An exposed β-strand on a protein surface poses a double chemical problem: a binder must satisfy its backbone hydrogen bonds while fitting side chains against the nonpolar and charged groups around it. On the target considered here, 3-dehydroquinate dehydratase, such a strand lay beside a helix bearing both alanines and charged residues. The complexes were all modeled, so every structure and binding outcome was a prediction rather than a measurement.

Target sequence: MMRAAVLHGPNLNRLGKRRPDKYGHATLADIERDIDDTAARIGVAVQHFQSNHEGSLIDWLHERQDALDLIVVNPAGLTPYGYSLLDALNDTGLPFAVVHISPFAAVDGRTREDIFAASATVYASGMGWRGYAHALEALTAKVTRTPAPGSDGLRERPQALDDTLT

Starting minibinder, 73 residues: MSKQEFIDRADKAIRKFISVENLHNFDSAKPGKEEEEAGVKAKVFKDRVEITHKEGGYTFFIKKSEEDIERAQ

In silico complex, binder last:
């Protein structure tokens, strides 16, 4: 079973405290349940962590990265400046996805200046909180495309080793 | 169509495009291949698959592995 972390950056604990005309009624807890439901359907174990502190996100990764296979992160306000978290993500050697809940009509400047995007395997912006589930599913699909050692259901040689193209 | 209905239809189309089978197909396809459903477009580039909405302000991309980039030529 794949093991994922979903990291939620600064202020995301305040989701659902605002008027629902922009973000709906979903709290962070509601969003985490939706992610967990998606994870259960695709056979992924998920751990969630939210912090307003960049260093706490880093420390959490340091403690747990050996028990993880993939990471989904919403860096939130750290997006243009969180080089320390980005370094920690890259140092894990694990594939990660970046998610933004960005408003529908927002100017793209923040996403274009996203220091995390170039390193991410999956990037999701502009679908609100639904982007978390999309990113988790897409990232999992990319990782499970190549059979893991000892996987009985995918013993067949992957297309990456197809020598019949000649 | 309400904003929520629009989002729900886009969500369904995105979930279809990011399925294991469809991602494998996109990863193997030549650059320039496109598919569209419910206003959501998946387009294959040399190094990635982009999923966008032609009237929305959202971006979704999925990088290809180096093996897939080489195989797709």
């Amino acid at each position: 079973m794949m093991r994922a972390a979903v990291l939620h950056g600064p202020n995301l604990n305040r989701l659902g405290k605002r008027r629902p005309d922009k973000y709906g009624h979903a709290t962070l807890a509601d969003i985490e349940r939706d992610i967990d439901d998606t994870a259960a359907r695709i056979g992924v174990a998920v751990q969630h962590f939210q912090s307003n502190h960049e260093g706490s996100l880093i420390d959490w990764l340091h403690e747990r990265q050996d028990a993880l296979d993939l990471i989904v992160v919403n860096p939130a306000g750290l997006t243009p400046y969180g080089y320390s978290l980005l370094d920690a993500l890259n140092d894990t050697g694990l594939p990660f996805a970046v998610v933004h809940i960005s408003p529908f009509a927002a100017v793209d400047g923040r996403t274009r200046e996203d220091i995390f995007a170039a390193s991410a395997t999956v990037y999701a912006s502009g679908m609100g909180w639904r982007g978390y589930a999309h990113a988790l599913e897409a990232l999992t699909a990319k990782v499970t495309r190549t059979p893991a050692p000892g996987s009985d259901g995918l013993r067949e040689r992957p297309q990456a080793l197809d020598d019949t193209l000649t | 169509m309400s904003k929520q209905e629009f989002i729900d239809r886009a969500d369904k189309a995105i979930r279809k495009f990011i399925s294991v089978e469809n991602l494998h197909n996109f990863d193997s396809a030549k650059p320039g291949k496109e598919e569209e459903e419910a206003g959501v477009k998946a387009k294959v580039f040399k190094d990635r698959v982009e999923i966008t909405h032609k009237e929305g302000g959202y971006t979704f991309f999925i990088k290809k592995s180096e093996e897939d980039i080489e195989r797709a030529q």

In what follows, residues numbered above 100 belong to the target and the others to the binder. The binder's fourth strand made backbone hydrogen bonds from Thr59, Phe61 and Lys63 to the target's Ser125, Tyr123 and Thr121. Its first helix lay against Arg130, His134 and their neighbors, and its second reached Ala141, Lys142 and Arg145. Each mutant was made from, and compared with, the best sequence so far, called the working design.

The first mutant changed Gly57 to Ile and Phe61 to Trp, both in the fourth strand. Gly57 had no lasting contact, while Phe61 rested against the target's Tyr123. Predicted binding was about the same, and neither substitution was kept. Ile57 only grazed the target, and Trp61 added contacts with Ala117 and Ala120, apparently too peripheral to matter.

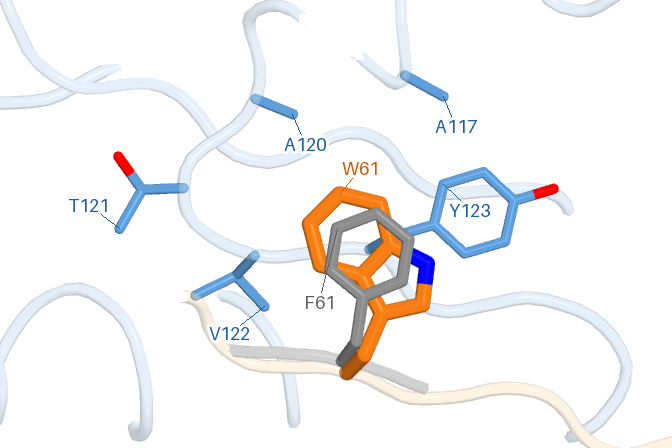
Phe61 to Trp, with the old side chain in gray, the new one in orange, and target residues including Ala117, Ala120 and Tyr123 in blue. Only one of the repeated predictions is pictured each time, with dashes for its possible hydrogen bonds; the text follows the consensus of the predictions, so the two can differ.

In the first helix, Ile18 to Val shortened a side chain that touched the target's His134, Glu137 and Ala138. The mutant was predicted to bind about as tightly, and Ile18 stayed. Valine lost His134 but kept the other contacts, suggesting that the missing carbon contributed little.

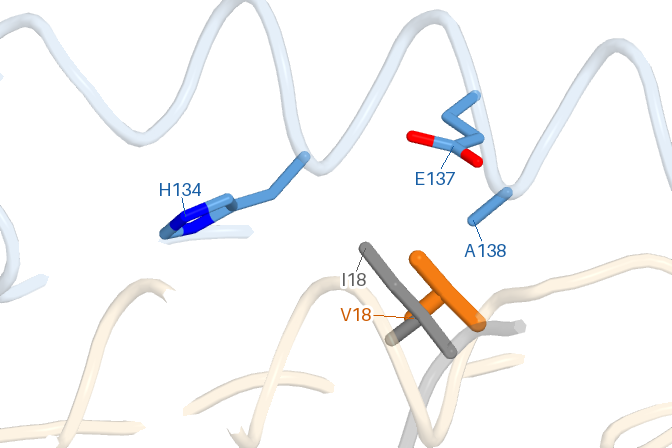
Ile18 to Val beside target His134, Glu137 and Ala138.

Asp27 to Asn was combined with Phe60 to Asp. Asp27, in the second helix, formed a salt bridge with Lys142; Phe60 reached from the fourth strand to Val122 and Ala124 on the target's strand and His134, Ala135 and Ala138 on its helix. This mutant was predicted to bind far more weakly and was discarded. Asn27 scarcely reached Lys142, Asp60 held no stable contact, and the binder shifted. The cost of stripping water from a carboxylate in a largely nonpolar pocket was a likely cause, although the lost salt bridge may have contributed.

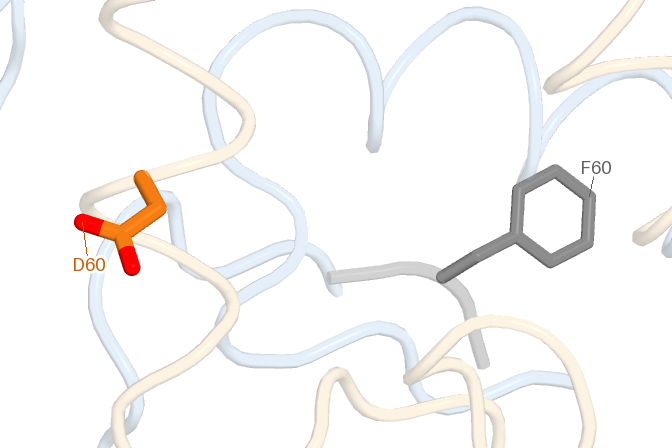
Phe60 to Asp, with the old binder superimposed on the new pose.

Another mutant changed Tyr58 to Leu and Lys64 to Phe. Tyr58, in the fourth strand, lay against the target's loop at Gly126 and Met127, while the loop residue Lys64 brushed Lys142. Weaker binding was predicted, and the pair was dropped. Leu58 retained only Met127, and Phe64 remained marginal. Reduced coverage of the target's loop may have outweighed new salt bridges from Asp27 to Arg145 and Asp68 to Lys142.

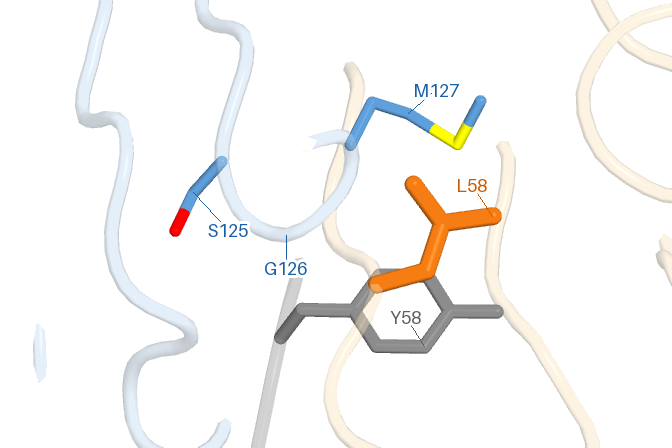
Tyr58 to Leu beside target Ser125, Gly126 and Met127.

Gly57 to Arg was paired with Ile62 to Asn. The glycine had no steady partner, whereas Ile62, farther along the strand, contacted Val122, Ala138 and Lys142. The pair was predicted to bind more weakly and was set aside. Arg57 skimmed the surface; Asn62 hydrogen-bonded to Lys142 but lost Val122 and Ala138. An amide was probably a poor replacement for that nonpolar packing.

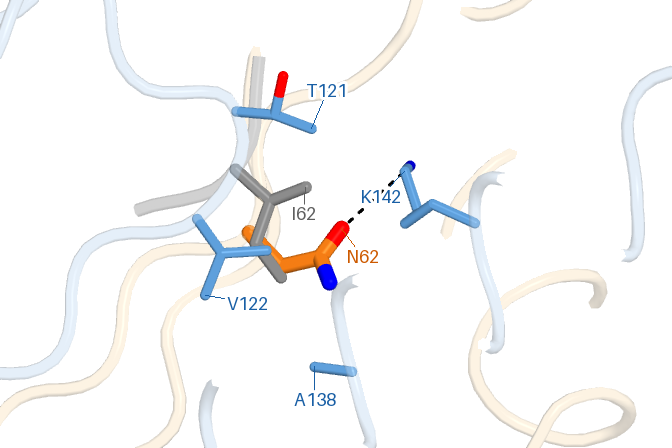
Ile62 to Asn among target Thr121, Val122, Ala138 and Lys142.

Next came Tyr58 to His with Lys63 to Glu. Tyr58 covered Gly126 and Met127, and Lys63, at the strand's end, hydrogen-bonded to the backbone of Ala118 and Ala120. Predicted binding weakened, so the working design stood. His58 kept the loop contacts and added a hydrogen bond to Gly126; Glu63 preserved strand pairing but lost Ala118 and Ala120. A carboxylate cannot donate hydrogen bonds to backbone carbonyls and may have been repelled by them, though the histidine could also have been responsible.

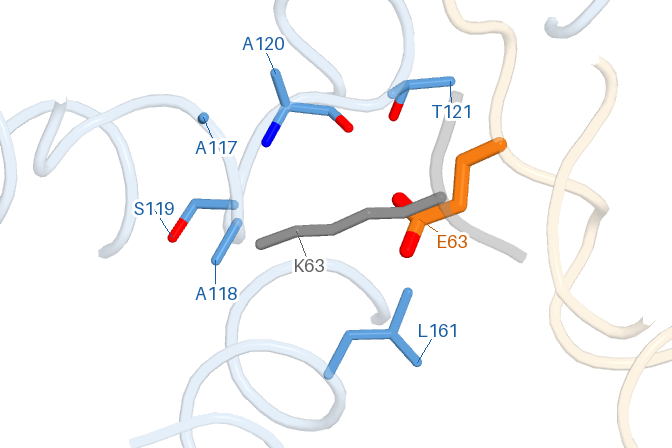
Lys63 to Glu beside target residues Ala117 through Thr121.

Phe60 to Leu, made alone, replaced the ring that spanned the pocket from Val122 and Ala124 to His134, Ala135 and Ala138. The mutant was predicted to bind more tightly and became the working design. Leu60 steadily touched only Ala124, so the contacts did not explain the gain. Perhaps a smaller hydrophobic side chain let the paired strands settle with less strain.

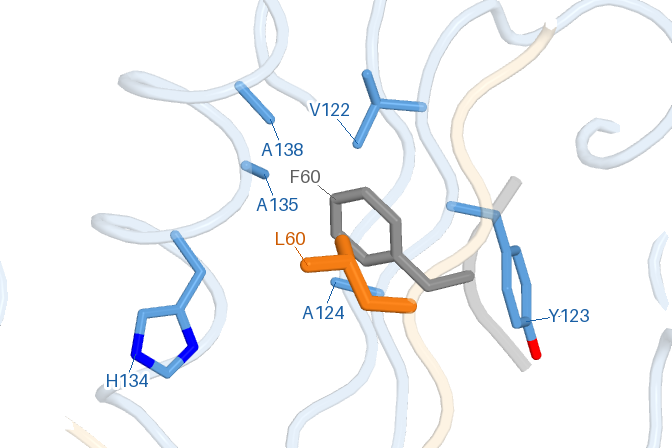
Phe60 to Leu among target Val122, Ala124, His134, Ala135 and Ala138.

On this background, Phe61 to Thr was combined with Glu67 to Lys. Phe61 leaned on Tyr123, and Glu67, in the third helix, hardly reached Ala148. The prediction showed little change, and neither was retained. Thr61 kept its backbone bond to Tyr123 without the packing, and Lys67 found no steady partner. The aromatic ring at 61 thus appeared dispensable.

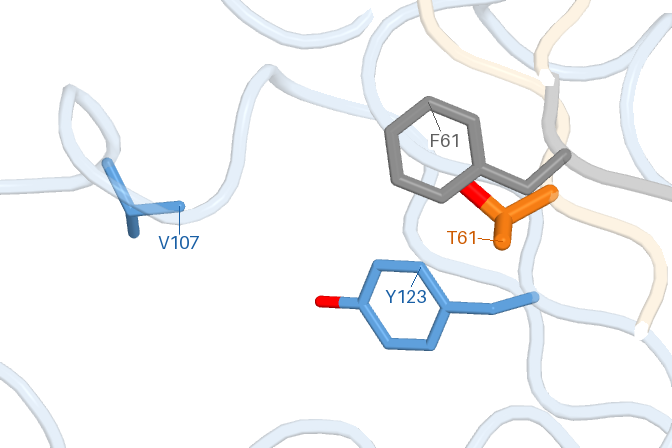
Phe61 to Thr near target Val107 and Tyr123.

Asp27 to Leu and Phe61 to Ile followed. Asp27 by then formed salt bridges with Lys142 and Arg145, and Phe61 still lay on Tyr123. Tighter binding was predicted, and both substitutions were carried forward. Leu27 packed against Lys142, Ile61 preserved the Tyr123 contacts, and the binder's Leu23 and Val20 gained packing, although the salt bridge from Asp8 to Arg130 was among the contacts lost. Lysine has a long hydrocarbon stem, and a nonpolar face on the second helix may have suited it, but neither substitution was tested alone.

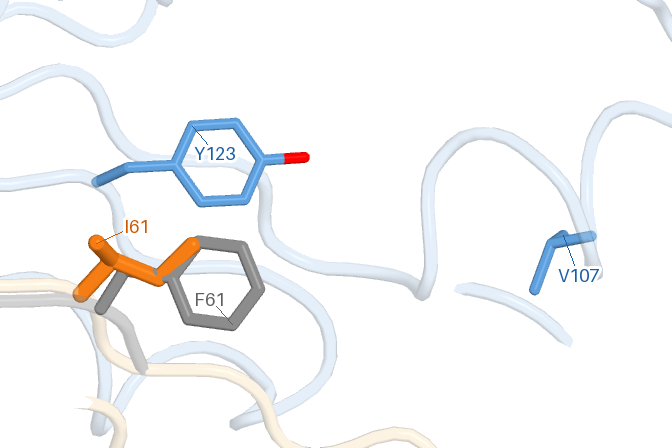
Phe61 to Ile near target Val107 and Tyr123.

Tyr58 to Val and Leu60 to Trp altered strand residues that touched, respectively, the Gly126 and Met127 loop and Ala124. The resulting protein was predicted to bind more weakly and was rejected. Val58 kept only Met127. Trp60 reached across the pocket, but the binder moved, and Val20 and Leu23 left Ala141. The indole may have been too bulky, with the loss of tyrosine a possible further cost.

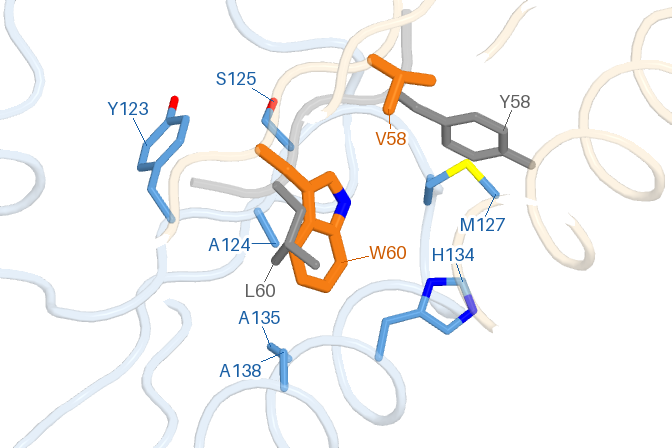
Leu60 to Trp and Tyr58 to Val, with target residues including Ala124, Met127, His134 and Ala138.

Leu27 to Val trimmed the side chain against Lys142, while Gly56 to Leu added one at a loop position with no regular target contact. This mutant was predicted to bind more tightly and replaced the working design. Val27 still met Lys142, and both Leu56 and the binder's Ile14 now lay against Met127. Fuller burial of that methionine was a plausible reason, although the valine's share was unknown.

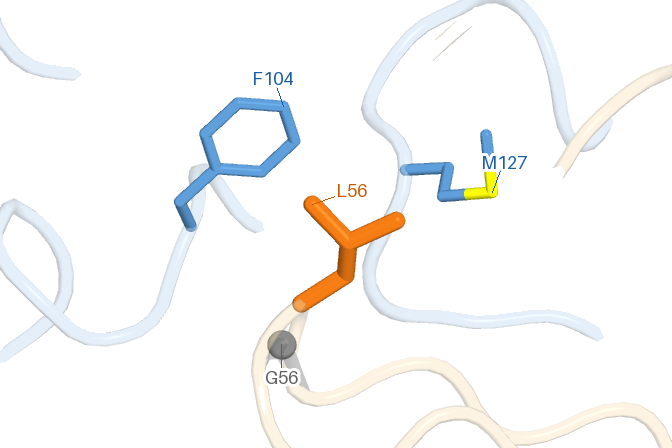
Gly56 to Leu near target Phe104 and Met127.

Leu60 to Met was tested with Lys63 to Tyr. Leu60 touched Ala124, and Lys63 now bonded to the backbone of Ala117, Ala118 and Ala120. Predicted affinity stayed roughly level, and the pair was not adopted. Met60 reached Val122, His134 and Ala138, while Tyr63 kept only the backbone bond to Thr121. Flexible, nonpolar methionine seemed acceptable in the pocket, though opposing effects could have canceled.

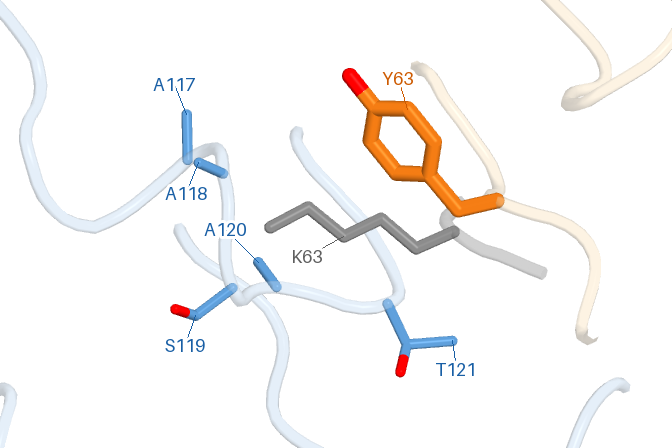
Lys63 to Tyr beside target residues Ala117 through Thr121.

In the second helix, Val20 to Trp accompanied His24 to Gln. Val20 touched Ala141 and Thr144; His24 bonded to their backbone and rested on Arg145 and Thr146. No clear difference in binding was predicted, and the working design remained. Trp20 extended to Thr146 and Arg155, while Gln24 bonded to the backbone of Ala141 and Lys142 but lost the histidine's packing. Gains and losses may have balanced at this edge of the site.

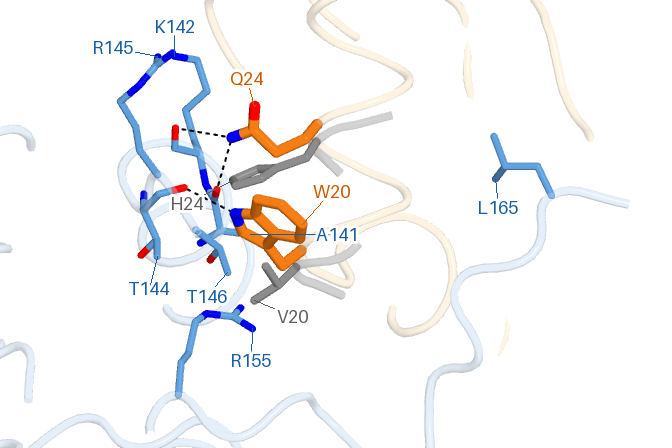
Val20 to Trp and His24 to Gln, with target residues including Ala141, Thr144, Arg145 and Arg155.

Leu60 to Lys changed only the pocket residue beside Ala124. The mutant was predicted to bind far more weakly, and leucine was kept. Lys60 contacted Val122 and His134, while Tyr58 lost its hold on His134 and Thr59 its packing with Tyr123. Here the effect could be assigned to position 60, and it probably reflected the cost of burying a charge. Together with the aspartate mutant, it suggested that neither sign was tolerated.

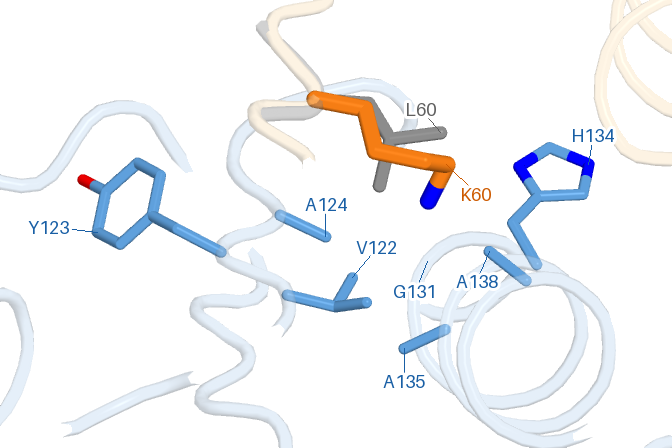
Leu60 to Lys among target Val122, Ala124, His134 and Ala138.

Lys3 to Ile altered a first-helix residue that made no persistent contact with the target. Modeled binding was essentially unchanged, and Lys3 stayed. Isoleucine made no such contact either, so its hydrophobic surface presumably had nothing to bury against.

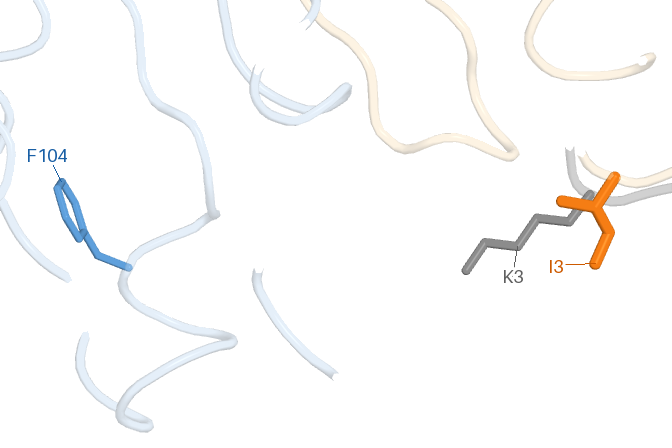
Lys3 to Ile, shown with target Phe104.

Val20 to Pro replaced the second-helix residue touching Ala141 and Thr144. The two designs were predicted to bind similarly, and valine was retained. Pro20 kept only Ala141, which Leu23 no longer touched. As with tryptophan, the result suggested a permissive position.

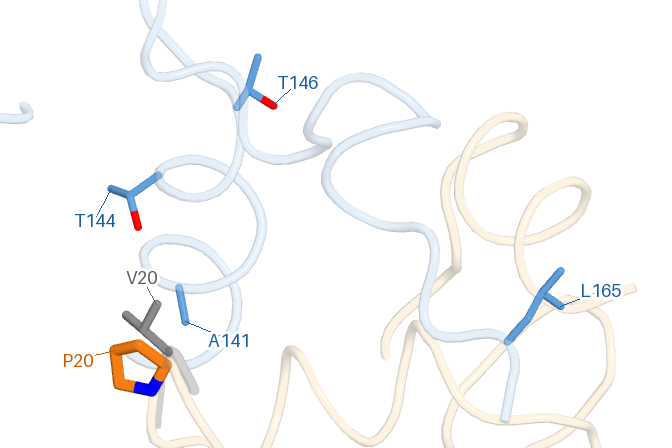
Val20 to Pro near target Ala141, Thr144 and Thr146.

Ile61 to Met and Lys63 to Met exchanged the side chains that lay on Tyr123 and bonded to the backbone of Ala117, Ala118 and Ala120. Predicted binding hardly moved, and neither was carried forward. The methionines preserved strand pairing and packed against Tyr123 and Thr121, respectively. The lysine's side-chain hydrogen bonds therefore seemed optional, and their loss alone was unlikely to explain the earlier glutamate mutant.

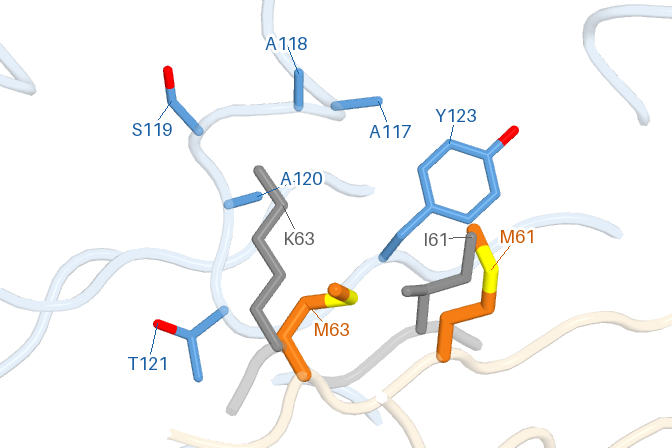
Lys63 to Met and Ile61 to Met beside target Ala117 through Thr121 and Tyr123.

His24 to Ile was joined with Leu60 to Val. His24 bonded to the backbone of Ala141 and Thr144 and touched Arg145 and Thr146, while Leu60 met Ala124. This combination was predicted to bind more weakly and was not kept. Ile24 touched Arg145 and Glu156 without the hydrogen bonds, and Val60 met Met127 instead of Ala124 as the binder shifted. Valine may have been too short for the pocket, but the loss of histidine could have mattered as well.

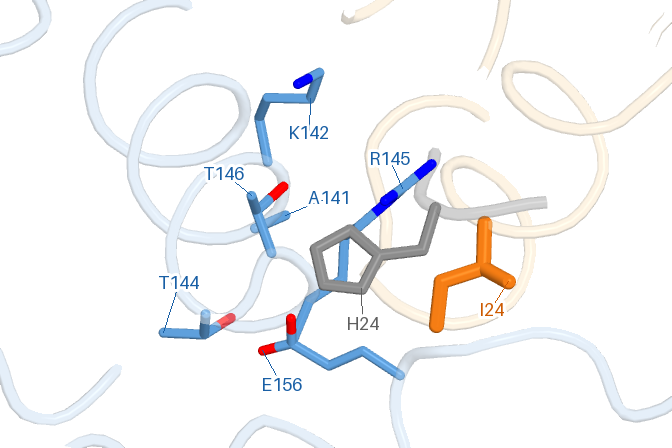
His24 to Ile among target Ala141, Thr144, Arg145 and Glu156.

The best design overall differed from the start by Asp27 to Val, Gly56 to Leu, Phe60 to Leu and Phe61 to Ile. It was predicted to bind far more tightly than the starting minibinder, and its interface was modeled with confidence.

Final sequence: MSKQEFIDRADKAIRKFISVENLHNFVSAKPGKEEEEAGVKAKVFKDRVEITHKELGYTLIIKKSEEDIERAQ

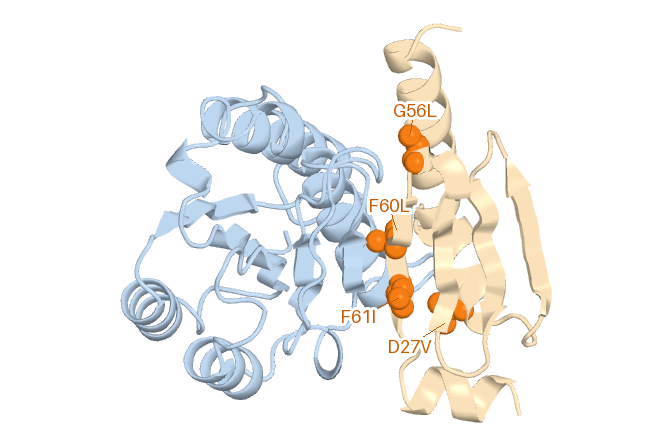
The whole final complex, with the target in pale blue, the binder in pale orange, and side chains that differ from the start as orange spheres.

For this target, the predictions favored a strand paired through the backbone of binder positions 59, 61 and 63, with considerable side-chain freedom at 61 and some at 63. Position 60 called for a medium-sized nonpolar residue, leucine or possibly methionine. The best models also placed Ile14, Leu56 and Tyr58 around the target's Met127, Ile62 against Val122, nonpolar residues at 23 and 27 against Lys142, and a hydrogen-bonding residue at 24. The clearest thing to avoid was a charge at 60. With less certainty, because the substitutions came in pairs, the predictions also disfavored tryptophan or valine at 60, replacement of Tyr58, asparagine at 62 and glutamate at 63.